# Mutating a minibinder against a DUF4259 domain-containing protein

The target is a DUF4259 domain-containing protein from Actinomycetes.

Target sequence: MGAWGSGPFENDGAGDLIASIGHGDFTFESAEWAFEDDYLEVDGGQIAVALLELVLIVRADRKRDPAVEELALDAFADALTSERLTWLIEMVERTIASTDSELFELWDEQGPEELAAWRIPVVDGLEDLRVLSV

Starting binder sequence: DEDDSDLDLVRRFERAFEQFMRYSPDEPNPEEYFKDLYRSYWREYKRRRRRRREESSGSESEEEKERRRRERKEVRRRFFVRQMQFRRFLRRR

Predicted complex (target, then binder):
Amino acid sequence: MGAWGSGPFENDGAGDLIASIGHGDFTFESAEWAFEDDYLEVDGGQIAVALLELVLIVRADRKRDPAVEELALDAFADALTSERLTWLIEMVERTIASTDSELFELWDEQGPEELAAWRIPVVDGLEDLRVLSV
Amino acid sequence: DEDDSDLDLVRRFERAFEQFMRYSPDEPNPEEYFKDLYRSYWREYKRRRRRRREESSGSESEEEKERRRRERKEVRRRFFVRQMQFRRFLRRR
């Protein structure tokens, strides 16, 4: 366990996010830089997917990934607004799109099985997020 | 004209990674070793990218901007490919 994989926290972009939350330094504004370009670079996509999983943990009782089991999420949870959930839906949609997403492209290069293993859980989580944002 | 390009950086990462994969000793925690190796090079890449954004002016041609974008994509792709190689190595162990 703990190997680099296709899970939401099994990457370096998510690692940086987790560290900033743990230090109390995370803000949604601090993540906006990663999404400024129409072309979404890999670390932006990783941030979007990691944020999705964190929202599901705090709002939908999603089982905590071991990577974030000890992470204090009270401040993160308190920062969630409907506007921020809507923004996150859009950034996850960008991440899983077949165009203008570097993370999609990199997984696609690994073949259809690897792409699906990464993408399907993200699509499922996005659907759950949409229910929460109503 | 630059003393070390981002492509040179990722090549050094790749050489260190290949050396680890082929000639590594009985490393008791190979996953942590790889993570530390990857992070040291990736942090340097991100530091360089941030510095260039701060120094960049708006005078670059669209052709030059596109060339630099393609180069950065290739660098990031090569980092990703070595992560995938390492995952396959761990699965076999």

All structures and binding effects described here are computed predictions, not experimental observations.

## Arginine 76 to alanine

The first candidate changes the binder's arginine 76 to alanine. In helix 3 of the starting design, this arginine packs against the target's Glu41, Val42 and Glu102 and forms salt bridges with both glutamates.

Predicted affinity decreases, so the starting design remains the parent, the design on which new mutations are made. Ala76 only grazes the target's Glu102 and Leu106. A methyl group is probably too small to fill this site, and new contacts from binder Arg53 to target Trp33 and binder Arg72 to target Glu41 do not compensate.

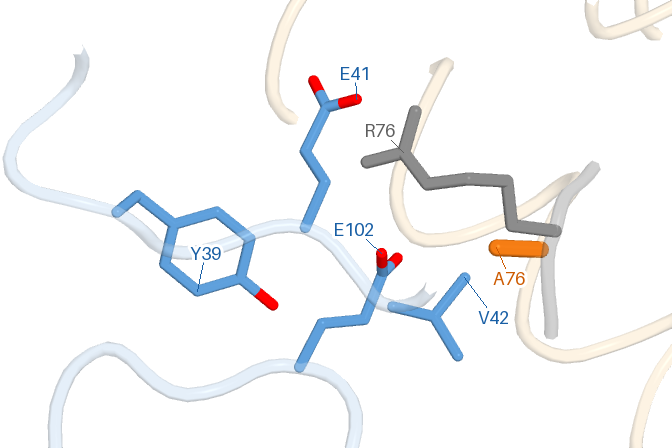
Arginine 76 to alanine near the target's Tyr39, Glu41, Val42 and Glu102, with the old side chain in gray, the new one in orange and target residues in blue. Dashes in these pictures mark polar contacts in a single prediction; a bond that most other predictions lack is treated as absent in the text.

## Glutamine 83 to lysine

Further along helix 3, glutamine 83 is mutated to lysine. The glutamine makes only glancing contact with the target's Trp4.

This candidate is predicted to bind more tightly and becomes the parent. Lys83 packs against Trp4. Its methylene chain can lie along an aromatic ring, and its positive charge may suit both that ring and this acidic target.

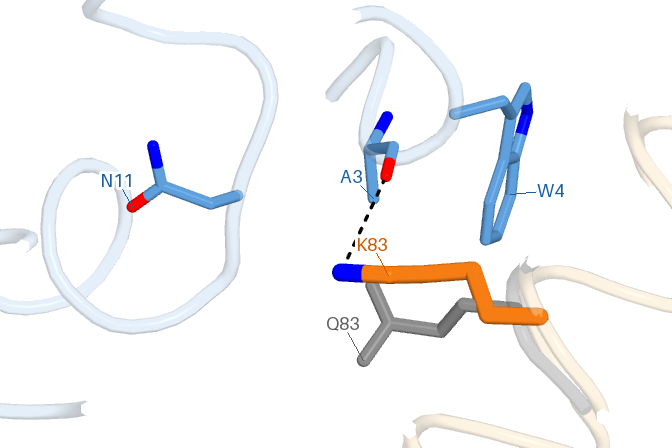
Glutamine 83 to lysine, with the target's Ala3, Trp4 and Asn11.

## Lysine 83 to leucine

At the same position, lysine 83, now resting on the target's Trp4, is changed to leucine.

Predicted affinity falls sharply, and the lysine stays. Leu83 still packs against Trp4, and binder Arg72 gains a salt bridge to target Glu41, so the contacts alone do not explain the loss. Since neutral glutamine and leucine both fare worse than lysine, charge or reach probably matters more here than hydrophobicity.

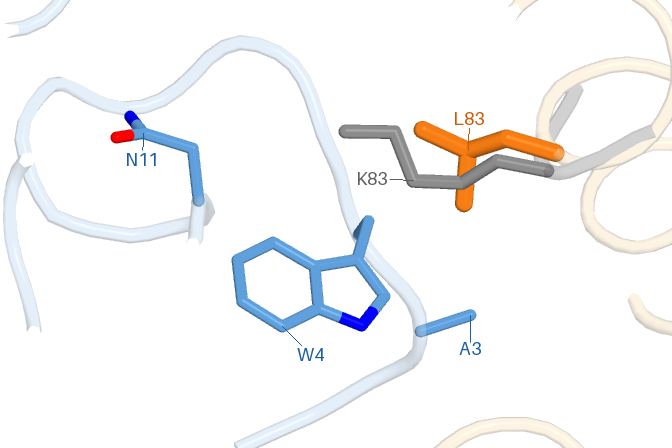
Lysine 83 to leucine, beside the target's Ala3, Trp4 and Asn11.

## Arginine 77 to phenylalanine and arginine 87 to methionine

This candidate combines two mutations in helix 3, arginine 77 to phenylalanine and arginine 87 to methionine. In the parent, Arg77 lies against the target's Leu106 and pairs with Glu109, while Arg87 lies against Gly5 and pairs with Glu114.

The pair is predicted to be severely damaging and is discarded. The modelled complex is too uncertain to show new contacts. Removing positive charges that face glutamates is a plausible cause, but the effect cannot be assigned to either mutation.

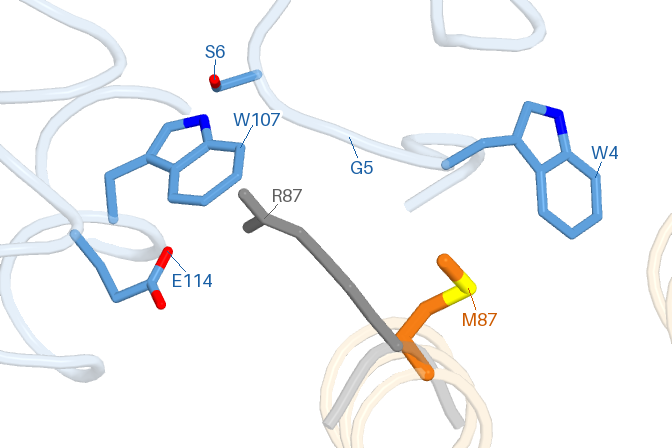
Arginine 87 to methionine, with the target's Trp4, Gly5, Ser6, Trp107 and Glu114.

## Glycine 58 to alanine

Glycine 58, in the loop between binder helices 2 and 3, is mutated to alanine. The glycine has no consistent contact with the target.

Predicted affinity is essentially unchanged, and the parent is retained. Ala58 also stays clear of the target, and the loop apparently accommodates an extra methyl group.

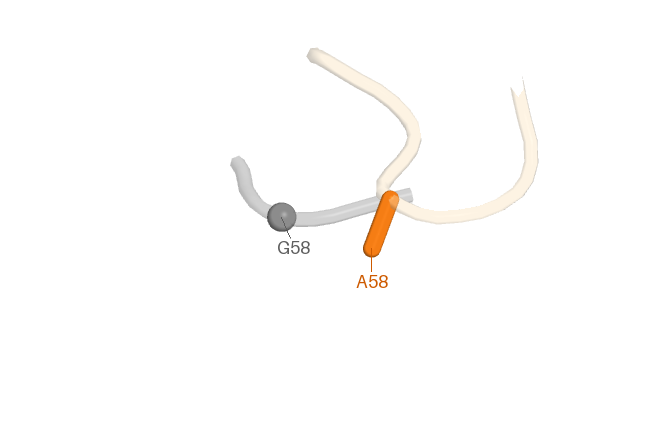
Glycine 58 to alanine, with no target residue close enough to draw.

## Arginine 39 to isoleucine and arginine 87 to phenylalanine

Here the mutations are arginine 39 to isoleucine, in helix 2, and arginine 87 to phenylalanine. Arg39 only brushes the target's Asp12, whereas Arg87 contacts Gly5 and forms a salt bridge with Glu114.

The candidate is expected to be a weaker binder and is set aside. Ile39 makes no lasting target contact, and Phe87 packs against Trp4 in place of the arginine's partners. Aromatic packing may be a poor trade for the Glu114 salt bridge, although the mutation at 39 could also contribute.

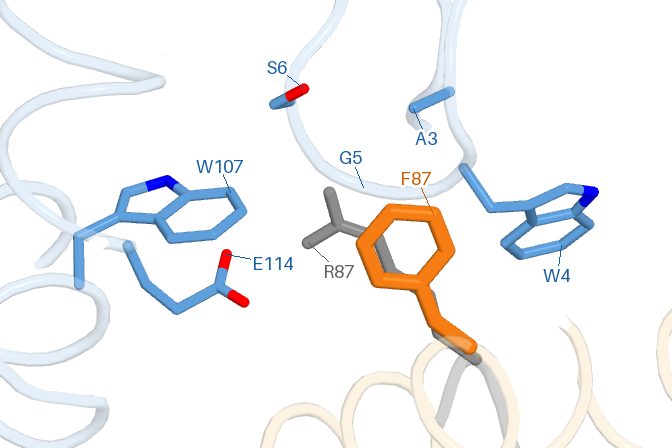
Arginine 87 to phenylalanine, among the target's Ala3, Trp4, Gly5, Ser6, Trp107 and Glu114.

## Arginine 88 to serine

Near the end of helix 3, arginine 88 is changed to serine. The arginine hydrogen-bonds to the target's Gln110.

The mutation is predicted to be tolerated but brings no gain, so it is not kept. Ser88 has no stable contact with the target. The lost hydrogen bond probably contributes little, as is common where water can substitute for a polar partner.

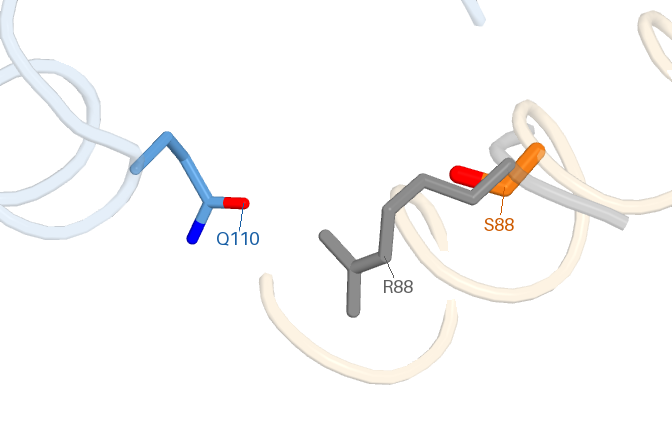
Arginine 88 to serine, with the target's Gln110.

## Methionine 84 to aspartate

The next mutation is methionine 84 to aspartate. From helix 3, the methionine packs against the target's Trp107 and Gln110.

Predicted affinity decreases steeply, and the parent stands. No reliable binding arrangement emerges. Aspartate likely gives up the methionine's nonpolar packing while bringing a negative charge close to the target's Glu114.

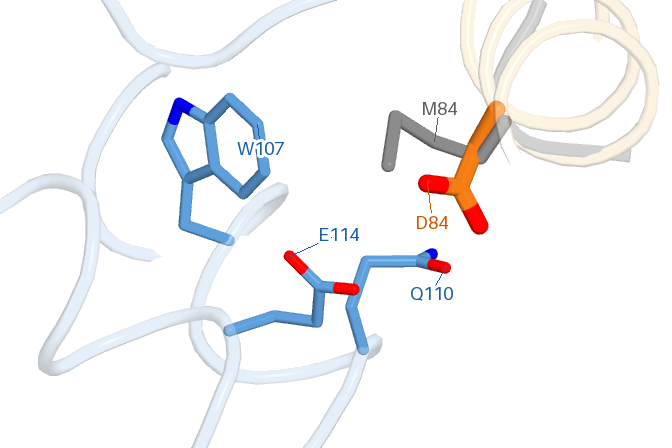
Methionine 84 to aspartate, laid onto the parent's pose, with the target's Trp107, Gln110 and Glu114.

## Arginine 49 to tyrosine and methionine 84 to threonine

This candidate pairs arginine 49 to tyrosine with methionine 84 to threonine. Arg49, in helix 2, forms a salt bridge with the target's Glu41, and Met84 rests on Trp107 and Gln110.

It is predicted to bind more weakly, and neither mutation is carried forward. Tyr49 only skims the target's Trp33, Glu41 and Asp43, while Thr84 keeps Gln110 but loses Trp107. Elsewhere, binder Arg76 stops packing against Glu41 and Glu102, and new salt bridges join binder Arg50 to Asp16 and binder Arg69 and Arg72 to Glu41. These apparently cannot offset the lost charge at 49, the shorter side chain at 84, or both.

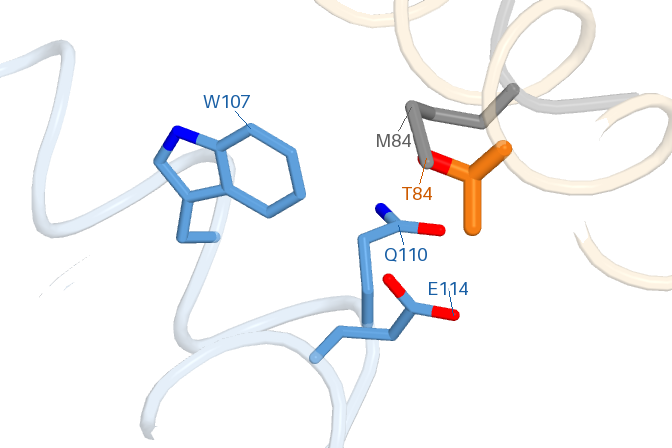
Methionine 84 to threonine, next to the target's Trp107, Gln110 and Glu114.

## Arginine 49 to lysine and arginine 76 to threonine

The mutations here are arginine 49 to lysine and arginine 76 to threonine. In the parent, both arginines form salt bridges with the target's Glu41. Arg76 also pairs with Glu102 and packs against both glutamates.

Predicted affinity rises, and this candidate becomes the parent. Lys49 forms salt bridges with the target's Glu41 and Asp43, and Thr76 packs against Val42 and Glu102. Binder Arg72 now pairs with Glu41, and binder Met84 extends its packing to Glu114.

Position 76 therefore seems not to require a charge. Threonine may supply packing that alanine cannot, while other basic residues serve Glu41. Neither mutation is tested alone, so the credit belongs to the pair.

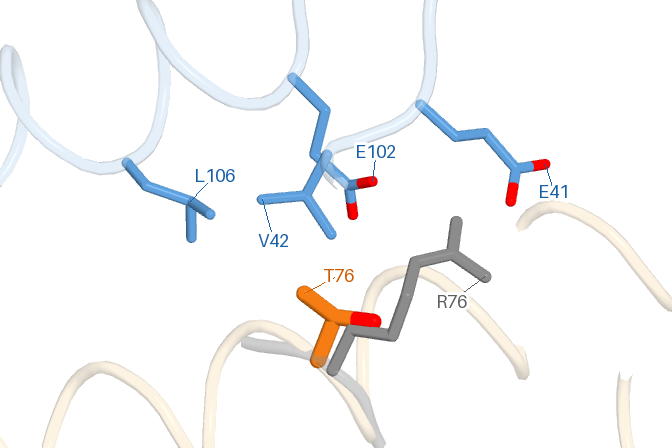
Arginine 76 to threonine, with the target's Glu41, Val42, Glu102 and Leu106.

## Arginine 69 to leucine

Early in helix 3, arginine 69 is mutated to leucine. The arginine forms a salt bridge with the target's Asp37 and lies against Tyr39.

The change is predicted to be advantageous and passes into the parent. Leu69 packs against the target's Tyr39 and Glu41. The Asp37 salt bridge disappears, as does one between binder Arg39 and target Asp12. A compact nonpolar side chain may cover the tyrosine well enough to outweigh those losses.

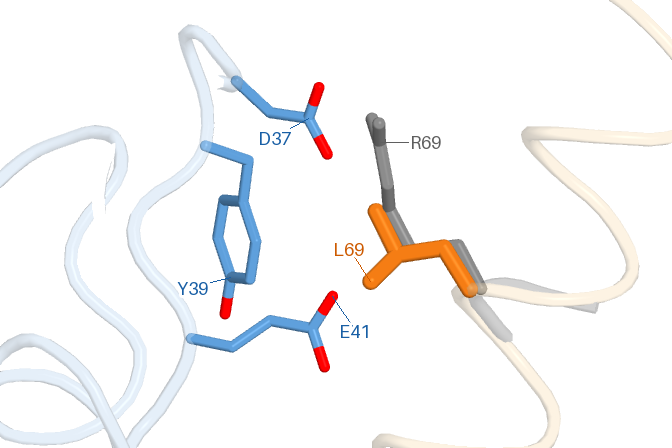
Arginine 69 to leucine, near the target's Asp37, Tyr39 and Glu41.

## Phenylalanine 86 to aspartate

This candidate changes phenylalanine 86, in helix 3, to aspartate. The phenylalanine has no persistent contact with the target.

The result is expected to be a much weaker binder, and Phe86 is retained. Asp86 does not engage the target either, but other contacts shift. Binder Arg87 gains packing against Trp4, while binder Phe34, Leu69 and Met84 lose theirs against Trp4, Glu41 and Glu114, respectively. The phenylalanine may help hold the binder's helices in place, and an added negative charge may also be unfavorable near an acidic target.

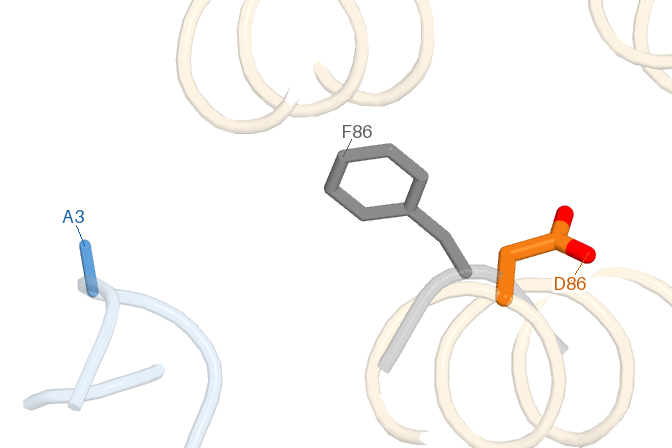
Phenylalanine 86 to aspartate, with the target's Ala3.

## Lysine 35 to leucine

In helix 2, lysine 35 is changed to leucine. This lysine packs against the target's Trp4.

Predicted affinity holds roughly level, and the parent is kept. Leu35 packs against the same tryptophan, suggesting that nonpolar contact is enough here. Compare position 83, where the same substitution beside the same target residue is predicted to be very costly.

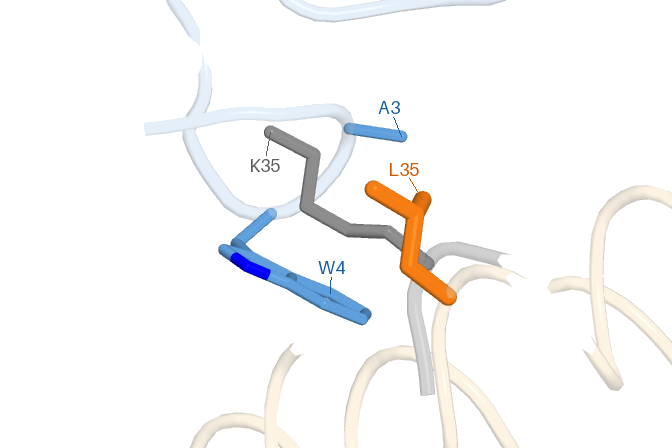
Lysine 35 to leucine, beside the target's Ala3 and Trp4.

## Phenylalanine 80 to valine

Phenylalanine 80, in the middle of helix 3, is mutated to valine. Its ring sits against the target's Leu106, Trp107 and Gln110.

Predicted affinity falls a long way, so the phenylalanine stays. The variant cannot be placed on the target with confidence. Valine is hydrophobic too, but probably too short to cover this patch, and its branched shape is less suited to a helix.

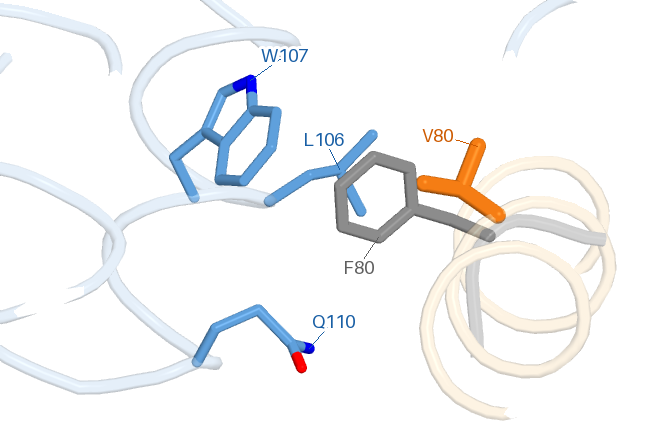
Phenylalanine 80 to valine, with the target's Leu106, Trp107 and Gln110.

## Glutamate 18 to arginine

In helix 1, glutamate 18 is changed to arginine. The glutamate makes no regular contact with the target.

The candidate is predicted to bind about as tightly as the parent and is not adopted. Arg18 also stays off the interface, though binder Arg39 regains its salt bridge with target Asp12. Extra positive charge seems to offer little this far from the target.

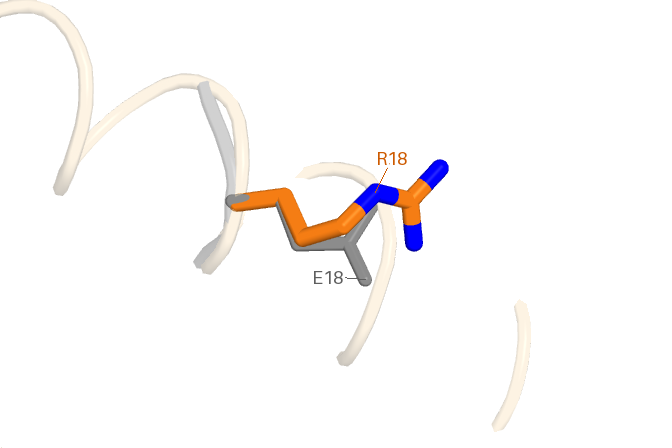
Glutamate 18 to arginine, with no target residue near enough to show.

## Serine 56 to alanine

Serine 56, in the loop after helix 2, is mutated to alanine. The serine has no sustained contact with the target.

Predicted affinity stays about the same, leaving the parent in place. Ala56 likewise does not engage the target. Binder Phe34 loses its packing against Trp4 without evident cost, so that contact may be dispensable.

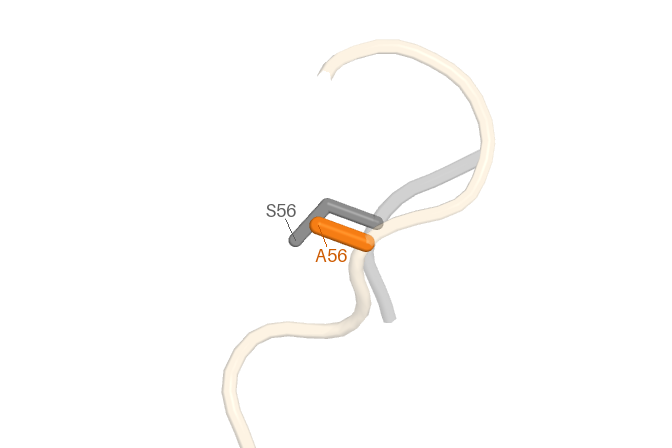
Serine 56 to alanine, with no target residue within drawing range.

## The final design

The best design carries arginine 49 to lysine, arginine 69 to leucine, arginine 76 to threonine and glutamine 83 to lysine. It is predicted to bind much more tightly than the starting design, and its interface is modelled with confidence.

Final binder sequence: DEDDSDLDLVRRFERAFEQFMRYSPDEPNPEEYFKDLYRSYWREYKRRKRRRREESSGSESEEEKERRLRERKEVTRRFFVRKMQFRRFLRRR

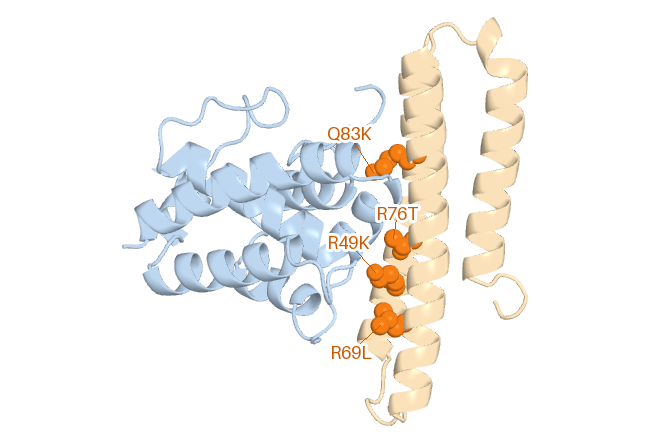
The whole final complex, with the target in pale blue, the binder in pale orange and the side chains that differ from the start as orange spheres.

## What this target wants from a binder

The predictions favor large nonpolar side chains over the target's Leu106, Trp107 and Gln110, supplied by binder Phe80 and Met84. Around the target's Tyr39, Val42 and Glu102, they favor compact packing from Leu69 and Thr76, the latter tested only together with Lys49. The target's Trp4 is met by binder Phe34, Lys35, Tyr38 and Lys83. Lysine is preferred at 83, while lysine or leucine serves at 35.

The modelled interface also matches target acids with basic binder residues: Arg43 and Lys46 with Asp16, Lys49 with Glu41 and Asp43, Arg72 with Glu41, Lys73 with Glu105, and Arg87 and Arg91 with Glu114. Most of these pairs are not tested individually, and the loss of the Asp37 pairing shows that some salt bridges can be traded for packing.

The predictions argue against valine at 80, alanine at 76, leucine at 83 and aspartate at 84 or 86, even though Phe86 lies off the interface. Hydrophobic replacements for Arg87 also fare poorly, though only in double mutants. The mutations tried at 18, 56, 58 and 88 make little predicted difference.